Student: A leucine sits on a loop of the flagellar assembly protein FliW, our target, where a nanobody meets it with both backbone and side chains.

The target sequence is: MSAIRFVSPPPGLEPLADFELSPVDGAAGLFTLASAERPEIRLFTLDAERHLPGYSPELPDDRAVELGIETADQAQLLVVVTPSLQGSTVNLLAPVIVNRLTGAALQLVLDDDAFPVRAELAALAGA

The starting nanobody is: EVQLVESGGGVVQPGGSLRLSCVASRISLSGMLMAWYRQTPGNQRDWLATIDFFDRKNYADSVKGRFTVSRDNAKNTVYLQMNSLRPEDTALYYCRDGFFDYWGQGTLVTVSS

Structure prediction before any mutation:
Amino acid sequence: MSAIRFVSPPPGLEPLADFELSPVDGAAGLFTLASAERPEIRLFTLDAERHLPGYSPELPDDRAVELGIETADQAQLLVVVTPSLQGSTVNLLAPVIVNRLTGAALQLVLDDDAFPVRAELAALAGA
Amino acid sequence: EVQLVESGGGVVQPGGSLRLSCVASRISLSGMLMAWYRQTPGNQRDWLATIDFFDRKNYADSVKGRFTVSRDNAKNTVYLQMNSLRPEDTALYYCRDGFFDYWGQGTLVTVSS
């Protein structure tokens, strides 16, 4: 588990900025992201580098500076998973970017409308 | 309501094999995170194996190489193939959905001569 501090609260979760990123047993690259202040507020997140190799959104330079990211390997790219009994989805429009060295994070809403907010998780398998 | 029902437990000699099944209703296992756990009396449930939504499989060191998890989406069923069973594998075995934390009732496996 690692401490995550959002430089600004994720949209919809104001004023929560302090989170803990914890691995899920037996599911490499899947994490819970839980509020330190309100632990009942938790999200599932998926490491895009491990699981979504074709997903490489641009990190704008000003956001990289805000996070203290100097090289691409310092950035961890997470996408939020929404579980569903009929099929889970991931939000590809608004990834979470984490500085691997410091835990500084933000949720970045991408400018490109081609990124779906609700991509079916099962459909992303096998590319 | 969602149900997970384990079956296939029983008594087997050391070195033997068993195949456990976990049948789900009112939840689609396609694209779901499913796991097997086991529990002995007085202890916490121990994680054994996970099959994720991309059909990637991971195992606890204690069972790696002997147990295999798999999924049949057409039957909405997850399996645990257990080979080379040892007396220390004696336990109540549970399947679990990792997103919503539904659990089955468990199926008993006893490994003894």

What surrounds that leucine?

Tutor: It is target Leu85, numbering sequentially along each chain rather than by an antibody scheme. The binder's Val2, CDR1 and CDR3 gather around it, while CDR2 reaches the target's Gly26 loop and the helices bearing His51 and Leu121. Every structure and every effect of an edit here is inferred by computation, not measured.

Student: The first mutant combines R26M, S28I, F54S and F99M. Binder Arg26 grazes target Leu85, and binder Ser28 hydrogen-bonds with it, backbone to backbone. Binder Phe54 covers target Leu46, His51, Leu121, Leu124 and Ala125; binder Phe99 covers target Leu30, Phe44, Val81 and Pro83. Does affinity rise?

Tutor: No, predicted affinity falls, and no reliable binding arrangement emerges. Losing both aromatic rings from largely hydrophobic patches is a plausible cause, though no edit is isolated.

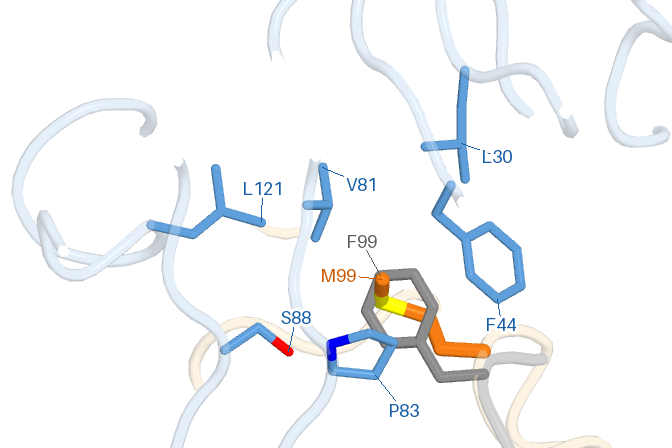
F99M near target Leu30, Phe44, Val81 and Pro83, with the old side chain gray, the new one orange and target residues blue. Only one of the repeated predictions is pictured each time, with dashes for its possible hydrogen bonds; some don't hold up in repeat predictions, and the text doesn't count them.

Student: Assume S28I, M32E, G98L and F100Y. Binder Ser28 has that backbone bond, Met32 brushes target Ser84, Gly98 brushes target Phe44, and Phe100 lies along target Pro83, Ser84 and Leu85. Is binding predicted to drop?

Tutor: Yes, it is predicted to drop. Binder Ile28 keeps the bond and adds target Gln86, Glu32 hydrogen-bonds to target Ser88, Leu98 stays marginal, and Tyr100 adds hydrogen bonds to the target loop's backbone. These contacts don't explain the loss.

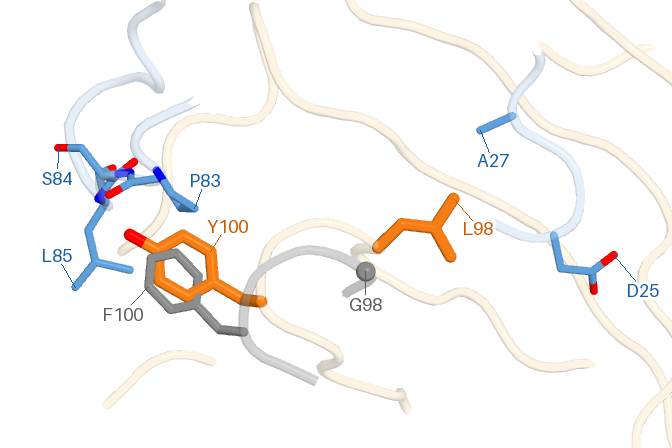
F100Y and G98L near target Asp25, Ala27, Pro83, Ser84 and Leu85.

Student: Binder Leu33 rests against target Ala27, and Tyr102 skims target Leu85. Where does L33A with Y102V stand relative to the working design?

Tutor: Far behind in predicted binding, with no dependable placement on FliW. I suspect the shortening of binder Leu33, which has the firmer contact, but Y102V could also disturb CDR3.

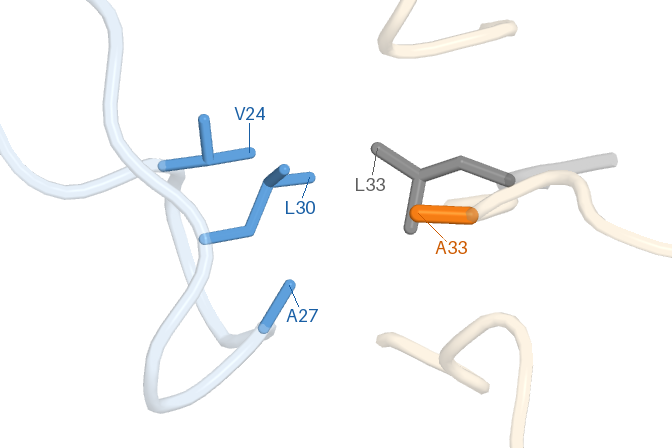
L33A near target Val24, Ala27 and Leu30.

Student: Binder Gly31 only grazes target Ser88, Leu121 and Ala122. Does G31Q weaken or strengthen the association?

Tutor: Neither, as modelled. The glutamine leans on target Ala122, probably too peripheral a contact to matter.

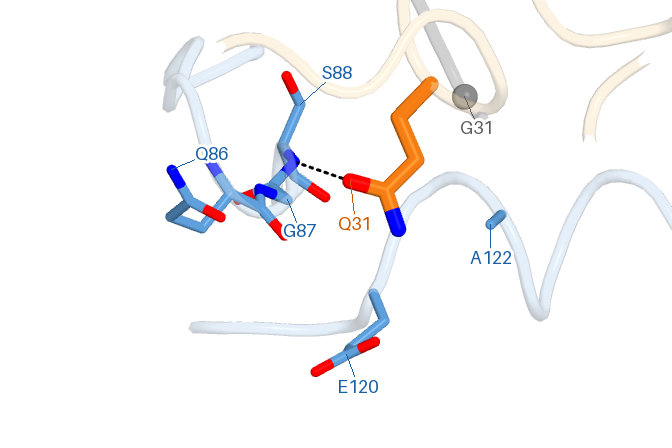
G31Q near target Gly87, Ser88 and Ala122.

Student: Next come G31S, K57I, F99L and D101E. Binder Gly31 is marginal, Lys57 has no lasting contact, Phe99 fills the target's Phe44 patch, and Asp101 just reaches target Arg42. Is this a gain in affinity?

Tutor: No, predicted affinity is about unchanged. Binder Ser31 meets target Gly87, Glu101 forms a salt bridge with target Arg42, and Tyr37 hydrogen-bonds to target Asp25. Binder Leu99, however, loses target Leu30 and Val81, so gains and losses may cancel.

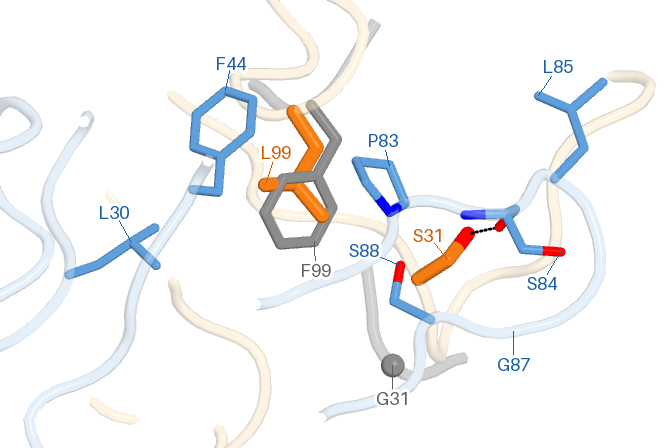
F99L and G31S near target Leu30, Phe44, Pro83 and Gly87.

Student: Assume S28T, F53P, G98L and F100L, still on the starting sequence. Binder Ser28 and Phe100 hold the target's Leu85 loop, Phe53 contacts target Leu30, Leu46 and Leu121, and Gly98 grazes target Phe44. Is binding predicted to drop?

Tutor: No, it is predicted to rise, and this becomes the working design. Binder Thr28 keeps the backbone bond and adds target Gln86, Pro53 retains only target Leu121, Leu98 remains marginal, and Leu100 preserves the loop contacts. Binder Gly31 gains a backbone hydrogen bond to target Ser88, and Phe54 reaches target Leu52. Compact, rigid proline may seat CDR2 better, but the edits share the credit.

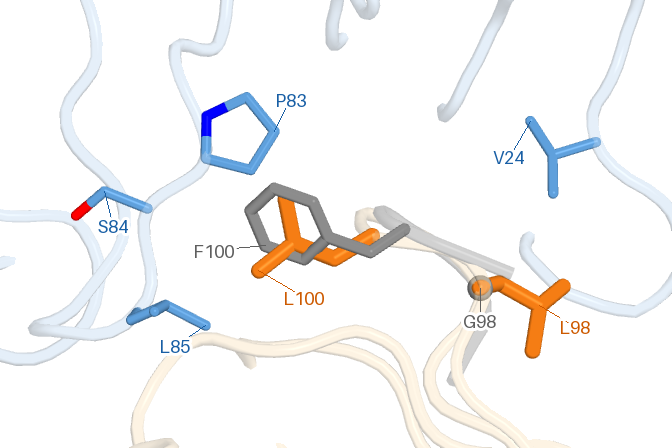
F100L and G98L near target Val24, Pro83, Ser84 and Leu85.

Student: Take M32L, P53F, R56K and F99L. Binder Met32 skims target Ser84 and Ser88, Pro53 touches target Leu121, Arg56 hydrogen-bonds to target His51, and Phe99 fills its patch. Where does this mutant stand?

Tutor: Behind the working design in predicted binding. Binder Leu32 meets target Gly87 and Phe53 regains target Leu46, but Lys56 loses target His51, and Leu99 loses target Leu30 and Val81. The recent gains at binder Gly31 and Phe54 also vanish, so the cost may be spread out.

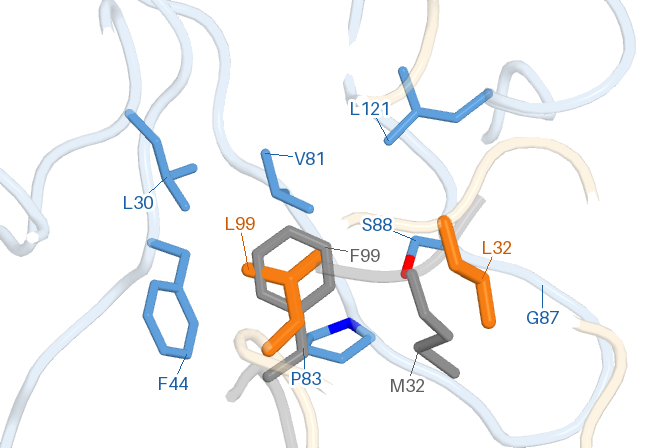
F99L and M32L near target Leu30, Phe44, Val81 and Gly87.

Student: Binder Leu100 lies against target Pro83, Ser84 and Leu85. Does L100S weaken or strengthen the association?

Tutor: It greatly weakens the predicted association. Serine keeps no steady contact, and a new hydrogen bond from binder Asn58 to target Gly26 doesn't compensate. The target's proline and leucine apparently need a sizeable nonpolar partner.

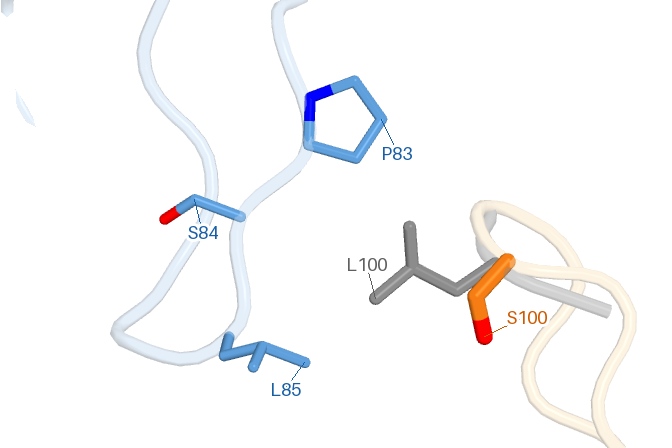
L100S near target Pro83, Ser84 and Leu85.

Student: Binder Thr28 engages target Leu85 and Gln86, while Arg56 bonds to target His51. Is T28I with R56V a gain-of-affinity pair?

Tutor: No, computed affinity is essentially unchanged. Binder Ile28 keeps both contacts, while Val56 leaves the target. Binder Asn58 gains a bond to target Gly26 as Gly31 loses its bond to target Ser88. The arginine looks dispensable.

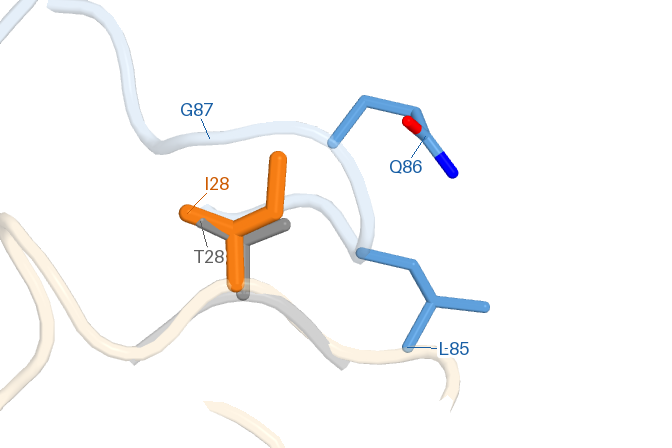
T28I near target Leu85, Gln86 and Gly87.

Student: Assume R56L alone, replacing that same partner of target His51. Is binding predicted to drop?

Tutor: No, it is predicted to stay level. The leucine only brushes target His51, and binder Gly31 again loses its bond, suggesting that neither hydrogen bond contributes much.

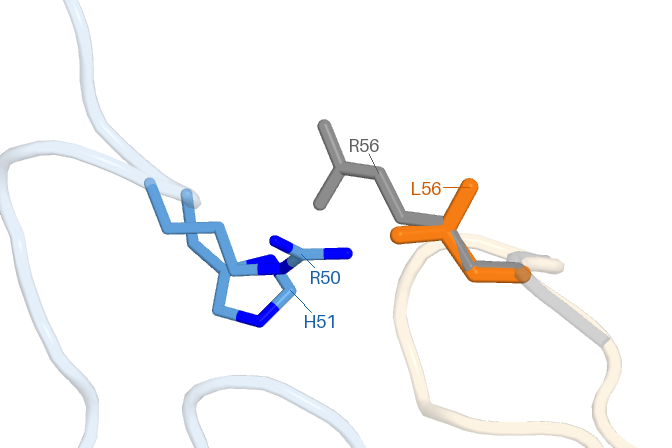
R56L near target Arg50 and His51.

Student: Binder Arg56 holds target His51, and Asn58 rests on target Gly26. Where does R56M with N58H stand?

Tutor: Level with the working design, by prediction. Binder His58 hydrogen-bonds to the backbone of target Gly26, Met56 finds no stable partner, and Phe54 loses target Leu52. These seem to be minor trades.

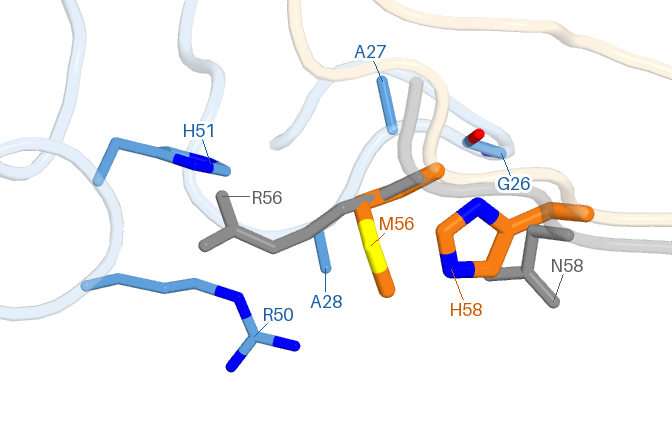
N58H and R56M near target Gly26, Arg50 and His51.

Student: Consider M32K, D52H, F54Q and N58L. Binder Met32 skims the target's Ser88 loop, and Asp52 grazes target Ala27, Ala28, Leu30 and His51. Binder Phe54 nestles among target Leu46, His51, Leu52, Leu121 and Ala125, and Asn58 meets target Gly26. Is the association weaker or stronger?

Tutor: Much weaker in the prediction, with no trustworthy docked structure. Both mutants that make binder Phe54 polar behave this way, which suggests its patch needs a hydrophobic group, although both carry other edits.

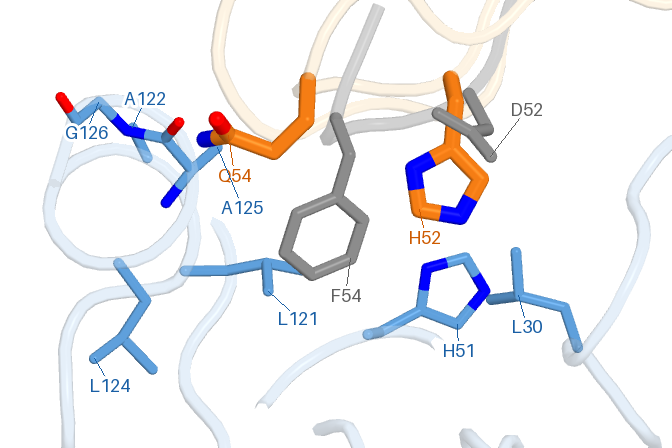
F54Q and D52H, laid onto the working design's pose, near target Leu30, His51, Leu121 and Ala125.

Student: Binder Thr28 bonds to target Leu85 and touches target Gln86. Is T28L a gain-of-affinity edit?

Tutor: No, expected affinity is about the same. Leucine keeps both contacts, while binder Arg56 sits near the similarly charged target Arg50. A bond between backbones presumably explains why several side chains serve at binder position 28.

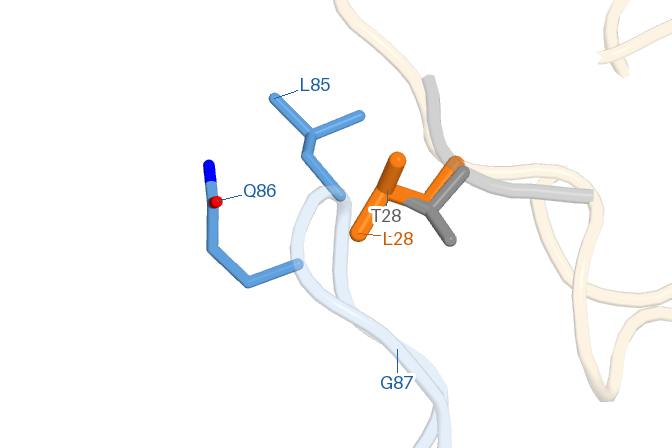
T28L near target Leu85, Gln86 and Gly87.

Student: Assume M32E alone, where the methionine hardly reaches target Ser84 and Ser88. Is binding predicted to drop?

Tutor: No, it is predicted to rise, and the working design takes M32E. Glutamate hydrogen-bonds to both the backbone and side chain of target Ser88, as a carboxylate is well suited to do. Binder Phe99 gains target Leu121, though binder Gly31, Leu33 and Phe54 shed some contacts. The second mutant also carries M32E, so its companions or its background probably mask the benefit.

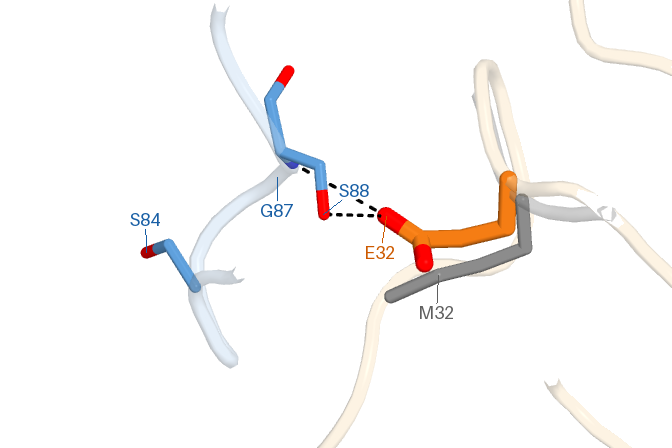
M32E near target Ser84, Gly87 and Ser88.

Student: Binder Thr50 sits against target Gly26, and Pro53 against target Leu121. Where does T50M with P53Y stand?

Tutor: Far behind in computed binding. Binder Met50 shifts to target Ala27, and Tyr53 hydrogen-bonds to target His51, while Phe54 loses target His51 and Leu52. The larger side chains may crowd that phenylalanine out of place.

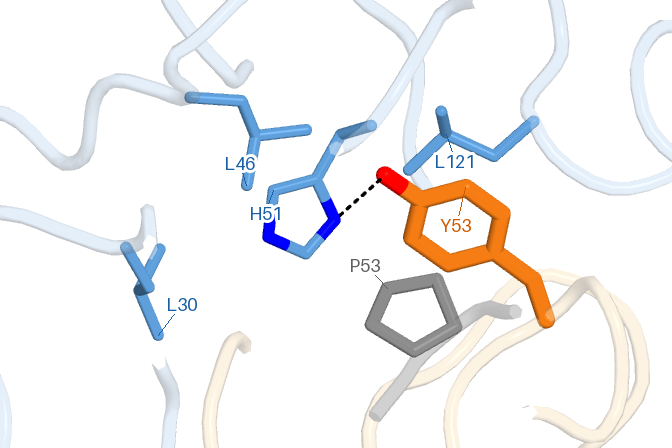
P53Y near target Leu30, Leu46, His51 and Leu121.

Student: Binder Arg56 still bonds to target His51, and Lys57 has no steady partner. Does R56E with K57T weaken or strengthen the association?

Tutor: It strengthens the modelled association, and both edits join the working design. Binder Glu56 forms a salt bridge with target Arg50, Thr57 stays clear, and Phe54 regains target Leu46 while losing target Leu52 and Leu124. Since neutral replacements of binder Arg56 come out level in earlier mutants, the opposite charge is the likely benefit, though K57T may contribute.

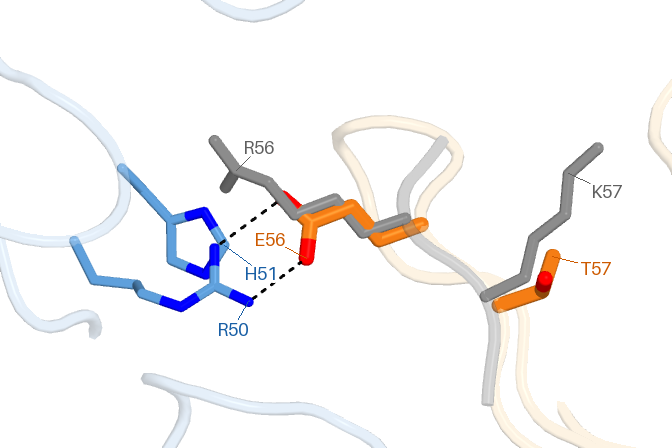
R56E and K57T near target Arg50 and His51.

Student: Binder Pro53 touches target Leu121, and Phe99 now contacts target Leu30, Phe44, Val81, Ser88 and Leu121. Does P53F with F99Y gain affinity?

Tutor: No, predicted affinity falls sharply. Binder Phe53 adds target Leu46 and His51, Phe54 loses target Leu46, and Tyr99 keeps its patch and adds target Pro83. Contacts alone don't explain so large a fall; a buried hydroxyl or competition between neighbouring CDR2 rings might.

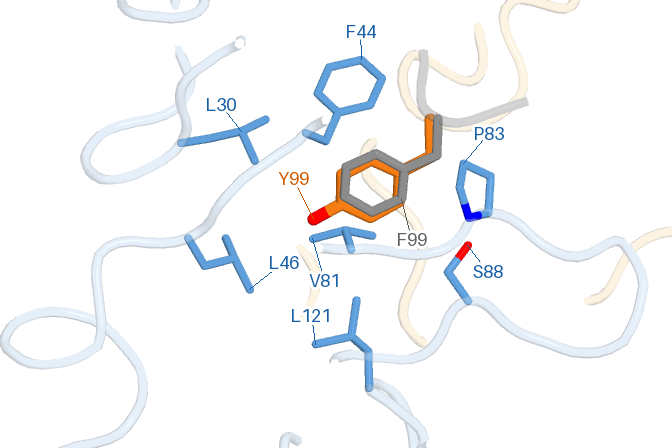
F99Y near target Leu30, Phe44, Val81, Pro83 and Leu121.

Student: Assume D52W and E56Y. Binder Asp52 lightly contacts target Ala27, Ala28, Leu30 and His51, and Glu56 pairs with target Arg50. Is binding predicted to drop?

Tutor: Yes, it is predicted to drop steeply. Binder Trp52 presses against target Ala27, Leu30, Leu46 and His51, and Tyr56 replaces the salt bridge with a hydrogen bond. Binder Thr28 loses its backbone bond to target Leu85, suggesting that the added bulk shifts the whole nanobody.

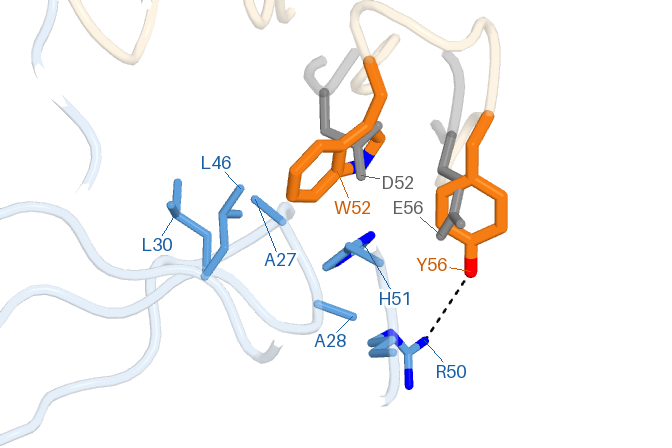
D52W and E56Y near target Ala27, Leu30, Leu46, Arg50 and His51.

Student: Which design is best overall?

Tutor: The one carrying S28T, M32E, F53P, R56E, K57T, G98L and F100L. Its predicted binding is far better than the start's, and its interface is modelled with confidence.

Its sequence is: EVQLVESGGGVVQPGGSLRLSCVASRITLSGELMAWYRQTPGNQRDWLATIDPFDETNYADSVKGRFTVSRDNAKNTVYLQMNSLRPEDTALYYCRDLFLDYWGQGTLVTVSS

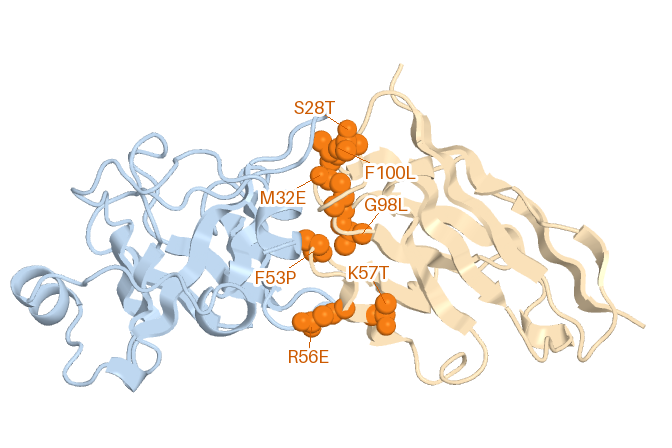
The final complex, with the target pale blue, the binder pale orange and side chains that differ from the start as orange spheres.

Student: What does FliW want from a binder?

Tutor: The predictions favor hydrophobic anchors with well-matched polar groups beside them. Binder Phe99 covers the target's Leu30, Phe44 and Val81 surface, and Phe54 meets target Leu46, His51 and Ala125, though neither is ever edited alone. Binder position 100 needs a substantial nonpolar side chain, such as leucine, against the target's Leu85 loop. Binder position 28 holds that loop through its backbone and accepts threonine, isoleucine or leucine. Glutamate suits binder position 32, facing target Ser88, and probably 56, facing target Arg50.

The clearest thing to avoid is serine at binder position 100. Combined edits also argue against polar residues at binder position 54, tyrosine at 99, shrinking Leu33, and bulk at 50, 52 or 53, where the predictions favor keeping CDR2 compact even when larger side chains touch more of the target.